The binder covered a mostly helical surface of the IFT80/172/WDR35 TPR domain-containing protein from Leptocylindrus danicus, where a hydrophobic patch lay between a cluster of basic side chains and a proline-containing loop. None of the binders described here was made or assayed, and all structures and binding effects are computed.

Target sequence: MLYKKCDPEQAISILLQAKPPLIYRAIKVNIRLHRWEKALELAVKSAKSAKESFICVVLWYRQKFLDAQMKTIAEDDSRNFRTYFEKFPSIDEQHVRLLRENARVQENR

Starting minibinder, 91 residues: MLRRLARLFGRRPTRAERRELARAVRFIVLLQADDPPEDQARAFVRIARGHGADRESMRAVLRDVRRELREDLPPRELRAFVRFARREIRR

The two are predicted to dock like this:
Amino acid sequence: MLYKKCDPEQAISILLQAKPPLIYRAIKVNIRLHRWEKALELAVKSAKSAKESFICVVLWYRQKFLDAQMKTIAEDDSRNFRTYFEKFPSIDEQHVRLLRENARVQENR
Amino acid sequence: MLRRLARLFGRRPTRAERRELARAVRFIVLLQADDPPEDQARAFVRIARGHGADRESMRAVLRDVRRELREDLPPRELRAFVRFARREIRR
């Protein structure tokens, strides 16, 4: 199938300019495009509540991506990701599923 | 580029502006195809409203989005998306 061109920055800007902003969907754009540093940056900027953190979602999907490519990140090149992994030591699929569902419900109200 | 879309608020968008928004919405929908059609429709309307589109403009953009997605989505999913979007526009 021929992929029609669109600028990812345009898509993200459109989502963030929605009223109210569709922040989780903007982060998902970066996740789907494997733009991990940008996904983390946006998740960090939007982390205003201690209970709801998109950071865990980004960390989980990045780890799944790295695992699928048979890569080890024990000596991760990115110090930002290592710092956040140390801050969230017990990320599992069920926790991420709950965070995704909460975000989905909030943005679809 | 985005300044053009941001200036939709308070005036009727041009045909070029509607097509640009429709292409962006198509891109977003395809990247998030695992979401239910109802959730994608709500996101579309919220995007369009955030850019100042009135109901008539939202319906015009939806026609363009449908045309853009015709070859990308199964017909049943596209029909569901359009049905939910029309409902959401009325709300």
């Amino acid at each position: 199938m021929l992929y029609k061109k669109c600028d990812p920055e345009q898509a993200i800007s459109i989502l963030l300019q929605a009223k109210p902003p569709l922040i989780y969907r903007a982060i998902k754009v970066n996740i789907r495009l494997h733009r991990w540093e940008k996904a983390l940056e946006l998740a960090v900027k939007s982390a205003k509540s201690a209970k709801e953190s998109f950071i865990c979602v980004v960390l989980w999907y990045r780890q799944k991506f790295l695992d699928a490519q048979m890569k080890t990140i024990a000596e991760d090149d990115s110090r930002n990701f290592r710092t956040y992994f140390e801050k969230f030591p017990s990320i599992d699929e069920q926790h991420v599923r709950l965070l995704r569902e909460n975000a989905r419900v909030q943005e679809n109200r | 580029m985005l300044r053009r879309l941001a200036r939709l608020f308070g005036r009727r968008p041009t045909r070029a502006e509607r097509r640009e928004l429709a292409r962006a919405v198509r891109f977003i929908v395809l990247l998030q195809a695992d979401d239910p059609p109802e959730d994608q429709a709500r996101a579309f309307v919220r995007i369009a409203r955030g850019h100042g589109a009135d109901r008539e403009s939202m319906r015009a953009v939806l026609r363009d989005v449908r045309r853009e997605l015709r070859e990308d989505l199964p017909p049943r999913e596209l029909r569901a998306f359009v049905r939910f979007a029309r409902r959401e526009i009325r709300r």

The binder's first helix laid F27, I28 and L31 against the target, and its second helix added I47, with I28 and I47 sharing the patch formed by target A11, I14, L15 and L22. In the loop between these helices, binder Q32, D34 and D35 faced the target's basic R25, K28 and R32. Each variant was built on the best design so far, the incumbent, and compared with it.

The first variant carried A43H in helix 2, where the alanine had rested against target R25. Predicted affinity fell. The histidine touched target L22 and hydrogen-bonded to R25 and N108, but a backbone hydrogen bond between binder D39 and target R25 disappeared, as did binder R26's contact with target K4. Making room for the ring may have cost more than its new bonds returned.

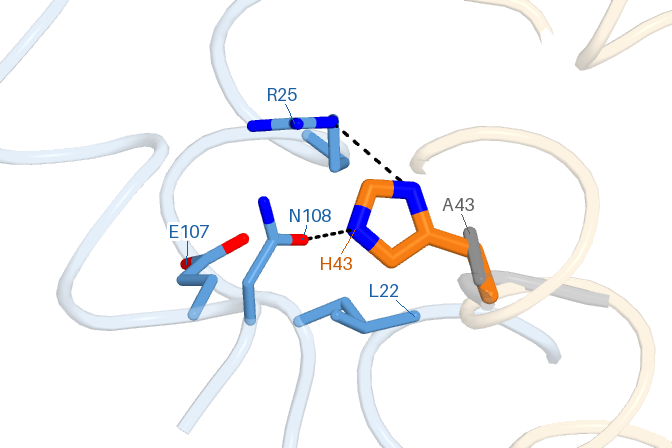
A43H beside target L22, R25, E107 and N108, with the old side chain in gray, the new one in orange and target residues in blue. The close-ups each come from a single predicted structure, whose polar contacts are dashed; a bond that most other predictions lack is treated as absent in the text.

D34Y and D35E changed two loop aspartates, the first salt-bridged to target R32 and the second to R25 and K28. The pair came out behind in the prediction. No reliable placement of the binder emerged, so the loss of one charge and the lengthening of the other side chain both remained possible causes.

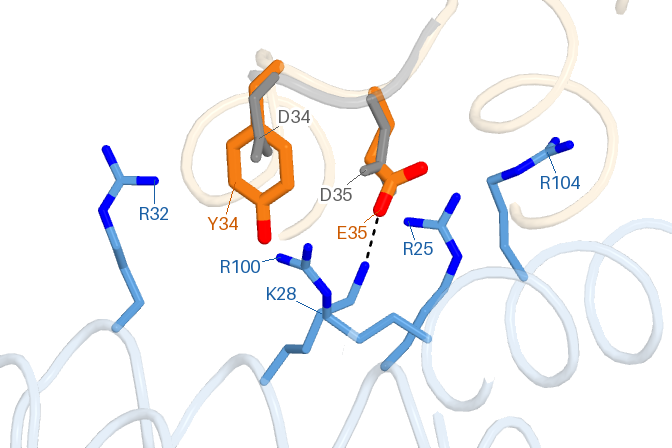
D34Y and D35E with target R25, K28, R32, R100 and R104.

Next, I28V was paired with R46F. Binder I28 had lain against target A11 and L15, while R46, in helix 2, had touched target P20 and L22 and hydrogen-bonded to the backbone of P20, P21 and E107. This variant was predicted to bind far more weakly, and its contacts were uncertain. Valine offers less hydrophobic surface and phenylalanine has no side-chain hydrogen-bond donor, but this variant could not separate the two effects.

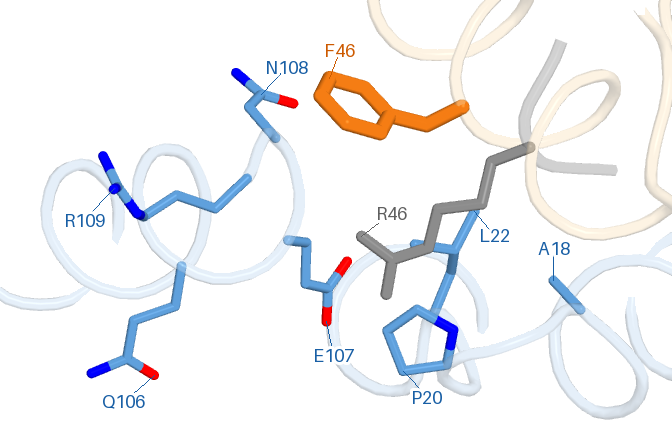
R46F among target A18, P20, L22, E107 and N108.

G50Q added a side chain in helix 2 where glycine had only grazed target Q17, A18 and K19. Predicted affinity decreased sharply. The modelled complex was too uncertain to show why, although the helix may have passed too close to the target loop to admit a glutamine.

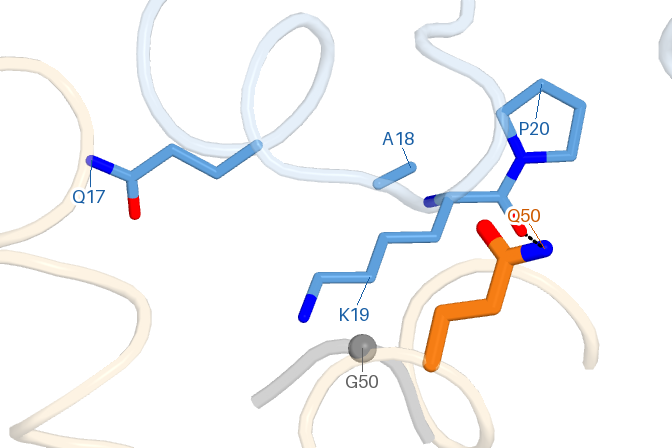
G50Q next to target Q17, A18, K19 and P20.

R46F was then made alone, again replacing the arginine that bonded to the backbone of target P20, P21 and E107. It came out far behind in the prediction, with no dependable binding geometry. This mutation was therefore sufficient for a large loss, plausibly because the ring left those backbone groups without a polar partner. The effect of I28V stayed unknown.

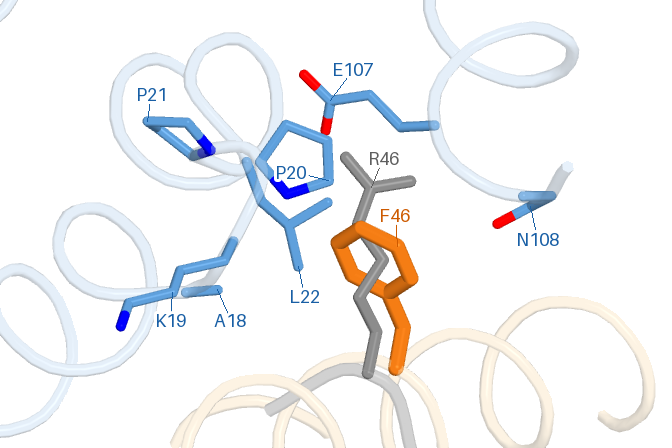
R46F with target K19, P20, P21, L22 and E107.

F27H and L31I altered helix 1 together. Binder F27 had contacted target C6, P8 and A11, and L31 had met target V29 and L33 while making a backbone hydrogen bond with R32. The combination was expected to hurt greatly, and the binder could not be positioned with confidence. Either a more polar ring on a nonpolar surface or a β-branched residue in the helix could have spoiled the fit.

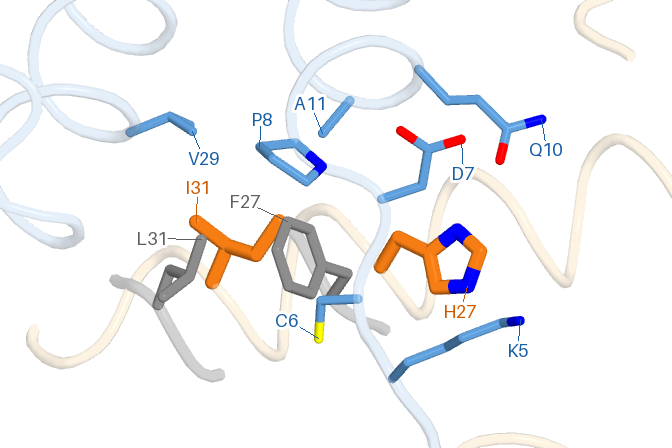
F27H and L31I near target C6, P8, Q10, A11 and V29.

Another variant combined F27W, at the ring touching target C6, P8 and A11, with D35S, at the aspartate paired with target R25 and K28. Predicted affinity fell steeply. There was no trustworthy structure to interpret, and the bulk of tryptophan and the missing negative charge were both candidates.

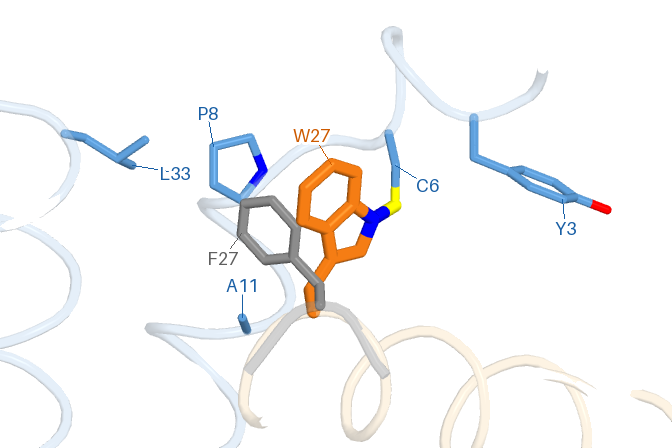
F27W amid target Y3, C6, P8, A11 and L33.

I47V removed one carbon from the helix 2 side chain that spanned target I14, L15 and L22. The variant was predicted to bind more weakly. Valine still reached I14 and L15 but lost L22, and binder R46 lost its hydrogen bond to the backbone of target P20. The full length of isoleucine seemed necessary to fill this space.

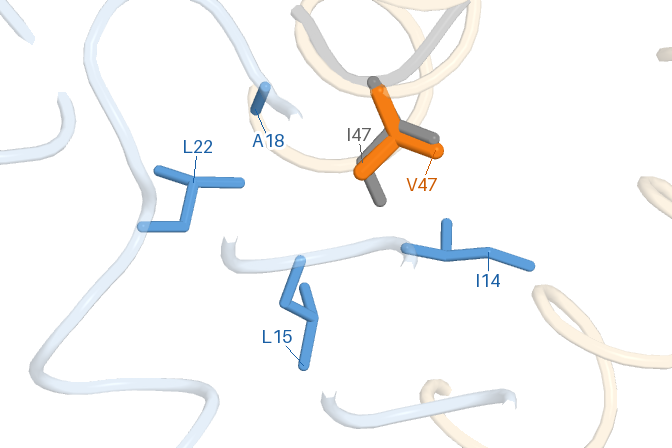
I47V against target I14, L15, A18 and L22.

With the starting design still the incumbent, A24T replaced a helix 1 alanine that had made only glancing contact with target C6 and I14. Predicted affinity rose, and this variant became the incumbent. Threonine fitted against target Q10, A11 and I14 and hydrogen-bonded to Q10, although binder R26 no longer leaned on target K4. The somewhat larger side chain probably filled a gap at the edge of the hydrophobic patch.

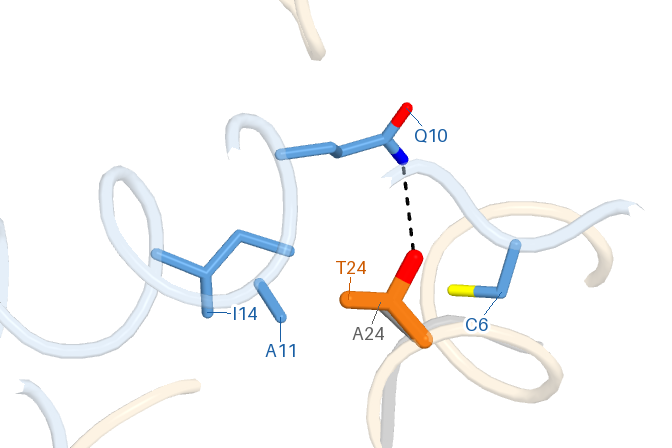
A24T with target C6, Q10, A11 and I14.

T24V and Q32D followed. The first removed the hydroxyl bonded to target Q10, and the second replaced a loop glutamine that hydrogen-bonded to target R25 and lay along K28. Predicted affinity was about unchanged, and neither mutation was kept. Valine retained target A11 and I14 but lost Q10, while aspartate traded the R25 bonds for salt bridges to K28 and R32. Other contacts shifted too, including the loss of binder I28's contact with target A11, so gains and losses may have cancelled.

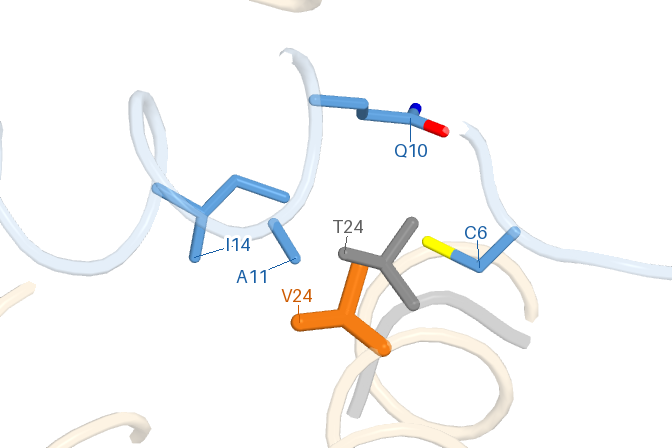
T24V beside target C6, Q10, A11 and I14.

F27I exchanged the aromatic ring, which in the incumbent touched target C6 and A11, for a branched aliphatic side chain. The mutation was expected to hurt and was dropped. Isoleucine reached only C6, suggesting that this position depended on the reach and shape of phenylalanine as well as its hydrophobicity.

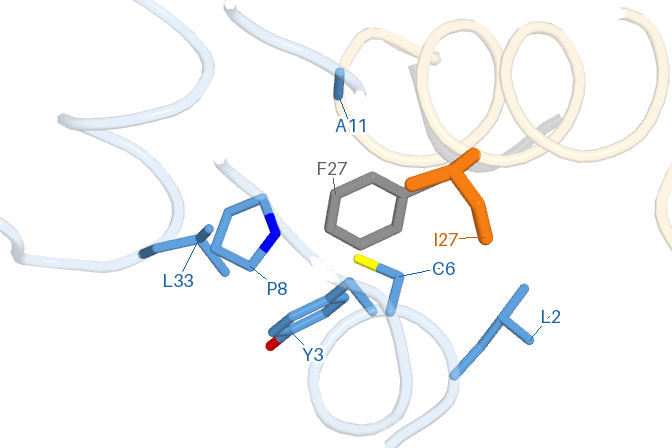
F27I near target Y3, C6, P8, A11 and L33.

R46Q put a neutral amide in place of the arginine that touched target P20 and L22 and bonded to the backbone of P20, P21 and E107. The variant was predicted to bind more tightly and took over as the incumbent. Glutamine kept the P20 and L22 contacts and the bond to E107, and it also settled against target K19, with a hydrogen bond between the two main chains. Taken with R46F, this suggested that the site suited a hydrogen-bond donor and did not require a positive charge.

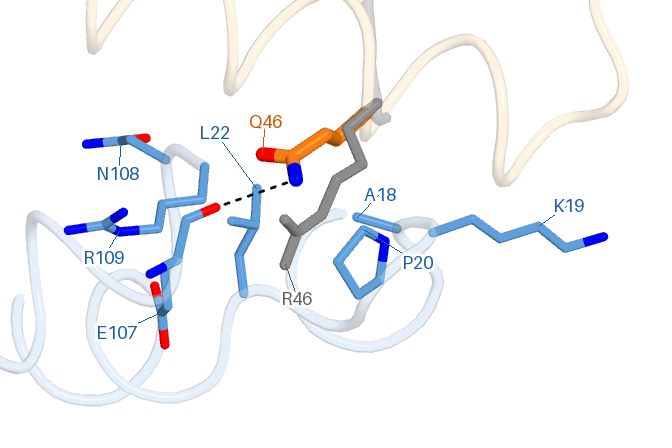
R46Q among target K19, P20, L22, E107 and N108.

Q32E placed a charge on the loop residue that had hydrogen-bonded to target R25 and rested against R25 and K28. Predicted affinity increased, so E32 joined T24 and Q46 in the incumbent. Glutamate formed salt bridges with target K28 and R32. These apparently outweighed the loss of binder D34's bridge to target R32, binder T24's hydrogen bond to target Q10 and binder L31's contact with target L33. Aspartate had made the same bridges without a net gain, but it had come with T24V and before R46Q, so the difference could not be assigned to side-chain length.

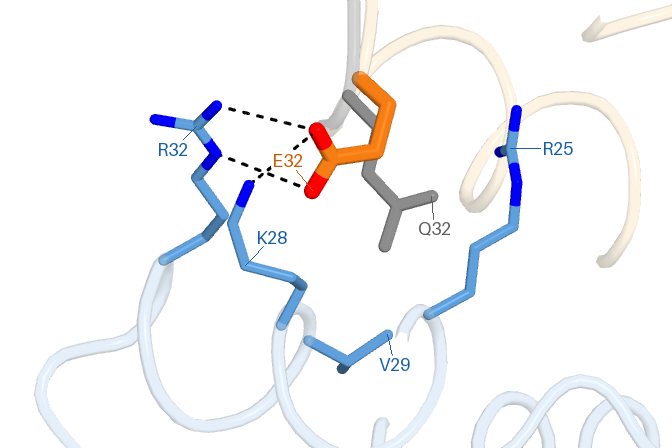
Q32E facing target R25, K28, V29 and R32.

R49K swapped one basic residue for another at a helix 2 position that just brushed target K19. The prediction came out about level, and the incumbent stayed. Lysine was equally peripheral, which probably explained the lack of effect.

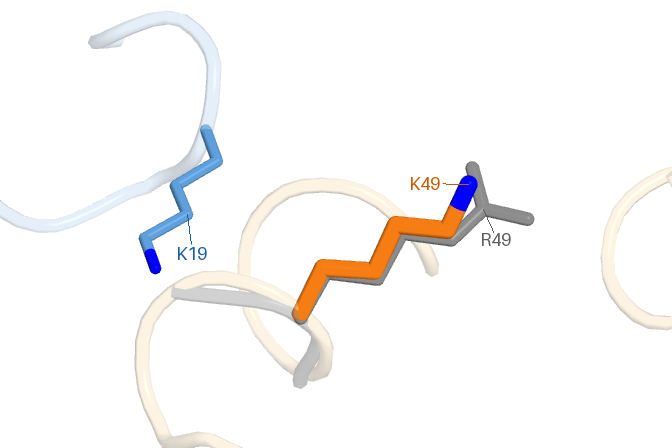
R49K near target K19.

L8P and D35N changed two separate loop positions. Binder L8 had no consistent contact with the target, and D35 at this stage formed a salt bridge with target R25. The pair came out ahead in the prediction, and both mutations were carried forward. Proline lightly touched target Q17, and asparagine lay against R104 instead of pairing with R25. Binder L5 also gained contact with target Q10, and binder I28 gained a backbone hydrogen bond with target R25. A stiffer N-terminal loop or less crowding of negative charge near binder E32 and D34 might have contributed, but neither mutation was examined alone.

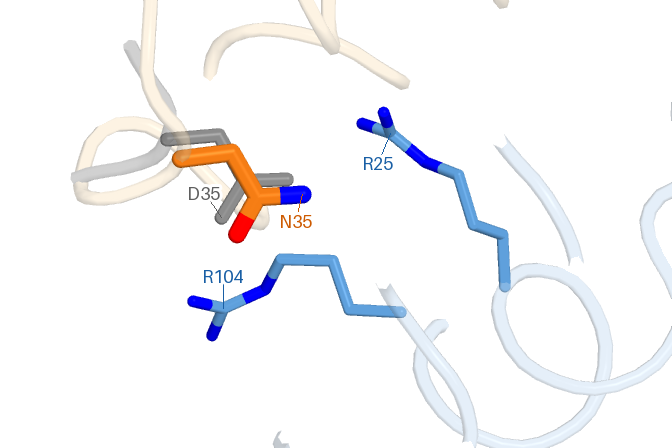
D35N with target R25 and R104.

D72E lengthened an acidic side chain in helix 3 that had scarcely reached target M1. Predicted affinity held roughly steady, and the mutation was not retained. Glutamate made the same marginal contact, consistent with a position outside the main interface.

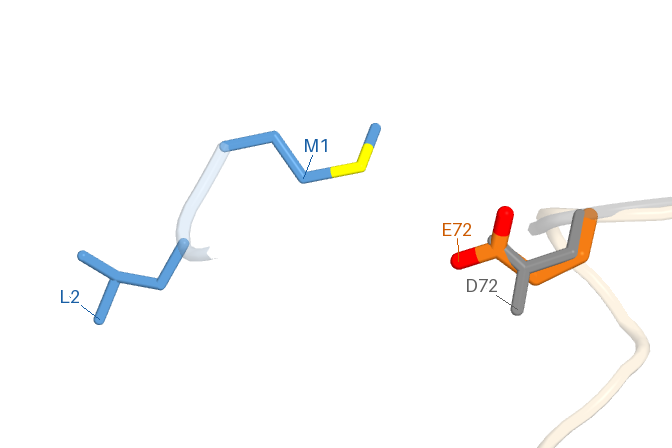
D72E beside target M1 and L2.

L5F and G50Y introduced two aromatic rings. Binder L5, in the N-terminal loop, had lain against target Q10 and I14, and G50 had skimmed target Q17, A18 and K19. The variant was predicted to bind much more weakly, and no credible arrangement of the complex resulted. Crowding at position 50 would agree with the G50Q result, though L5F could also have contributed.

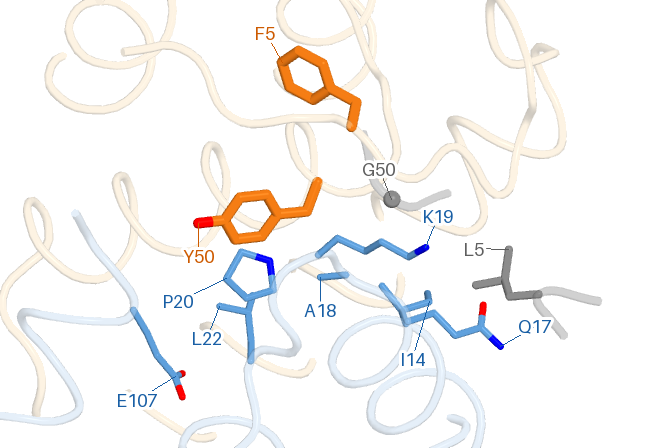
G50Y and L5F with target I14, Q17, A18, K19 and P20.

The best design overall carried L8P, A24T, Q32E, D35N and R46Q. It came out far ahead of the starting design in the prediction, and its interface was modelled with confidence.

Final sequence: MLRRLARPFGRRPTRAERRELARTVRFIVLLEADNPPEDQARAFVQIARGHGADRESMRAVLRDVRRELREDLPPRELRAFVRFARREIRR

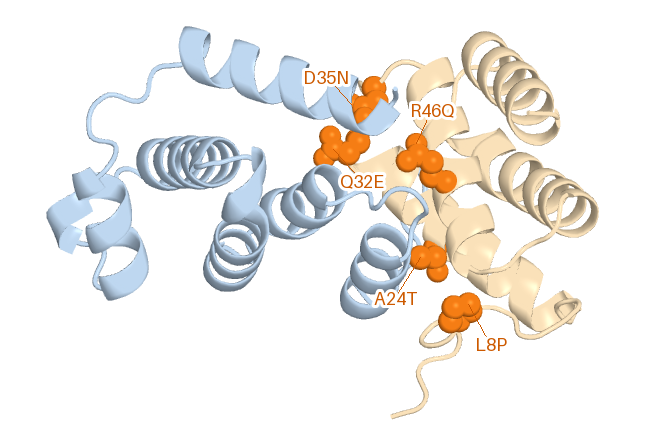
The whole final complex, with the target in pale blue, the binder in pale orange and the side chains that differ from the start as orange spheres.

The predictions favored a binder that covered the target's nonpolar surface with well-fitted side chains: phenylalanine at 27 against target C6, A11 and L33, isoleucine at 47 across I14, L15 and L22, and threonine rather than alanine at 24 against A11 and I14. Binder L5, I28 and L31 completed this cover, though none was varied alone. Around it, the predictions favored glutamate at 32 for target K28 and R32, and a hydrogen-bond donor at 46, with glutamine the best tried, for the target backbone at P20 and E107. Neutral asparagine served at 35, at least alongside binder P8 and E32. Conservative swaps at the peripheral positions 49 and 72 offered nothing. The changes to avoid, by these predictions, were shortening I47, replacing F27 with isoleucine, putting phenylalanine at 46, and adding bulk at A43 or G50, where helix 2 appeared to need small residues.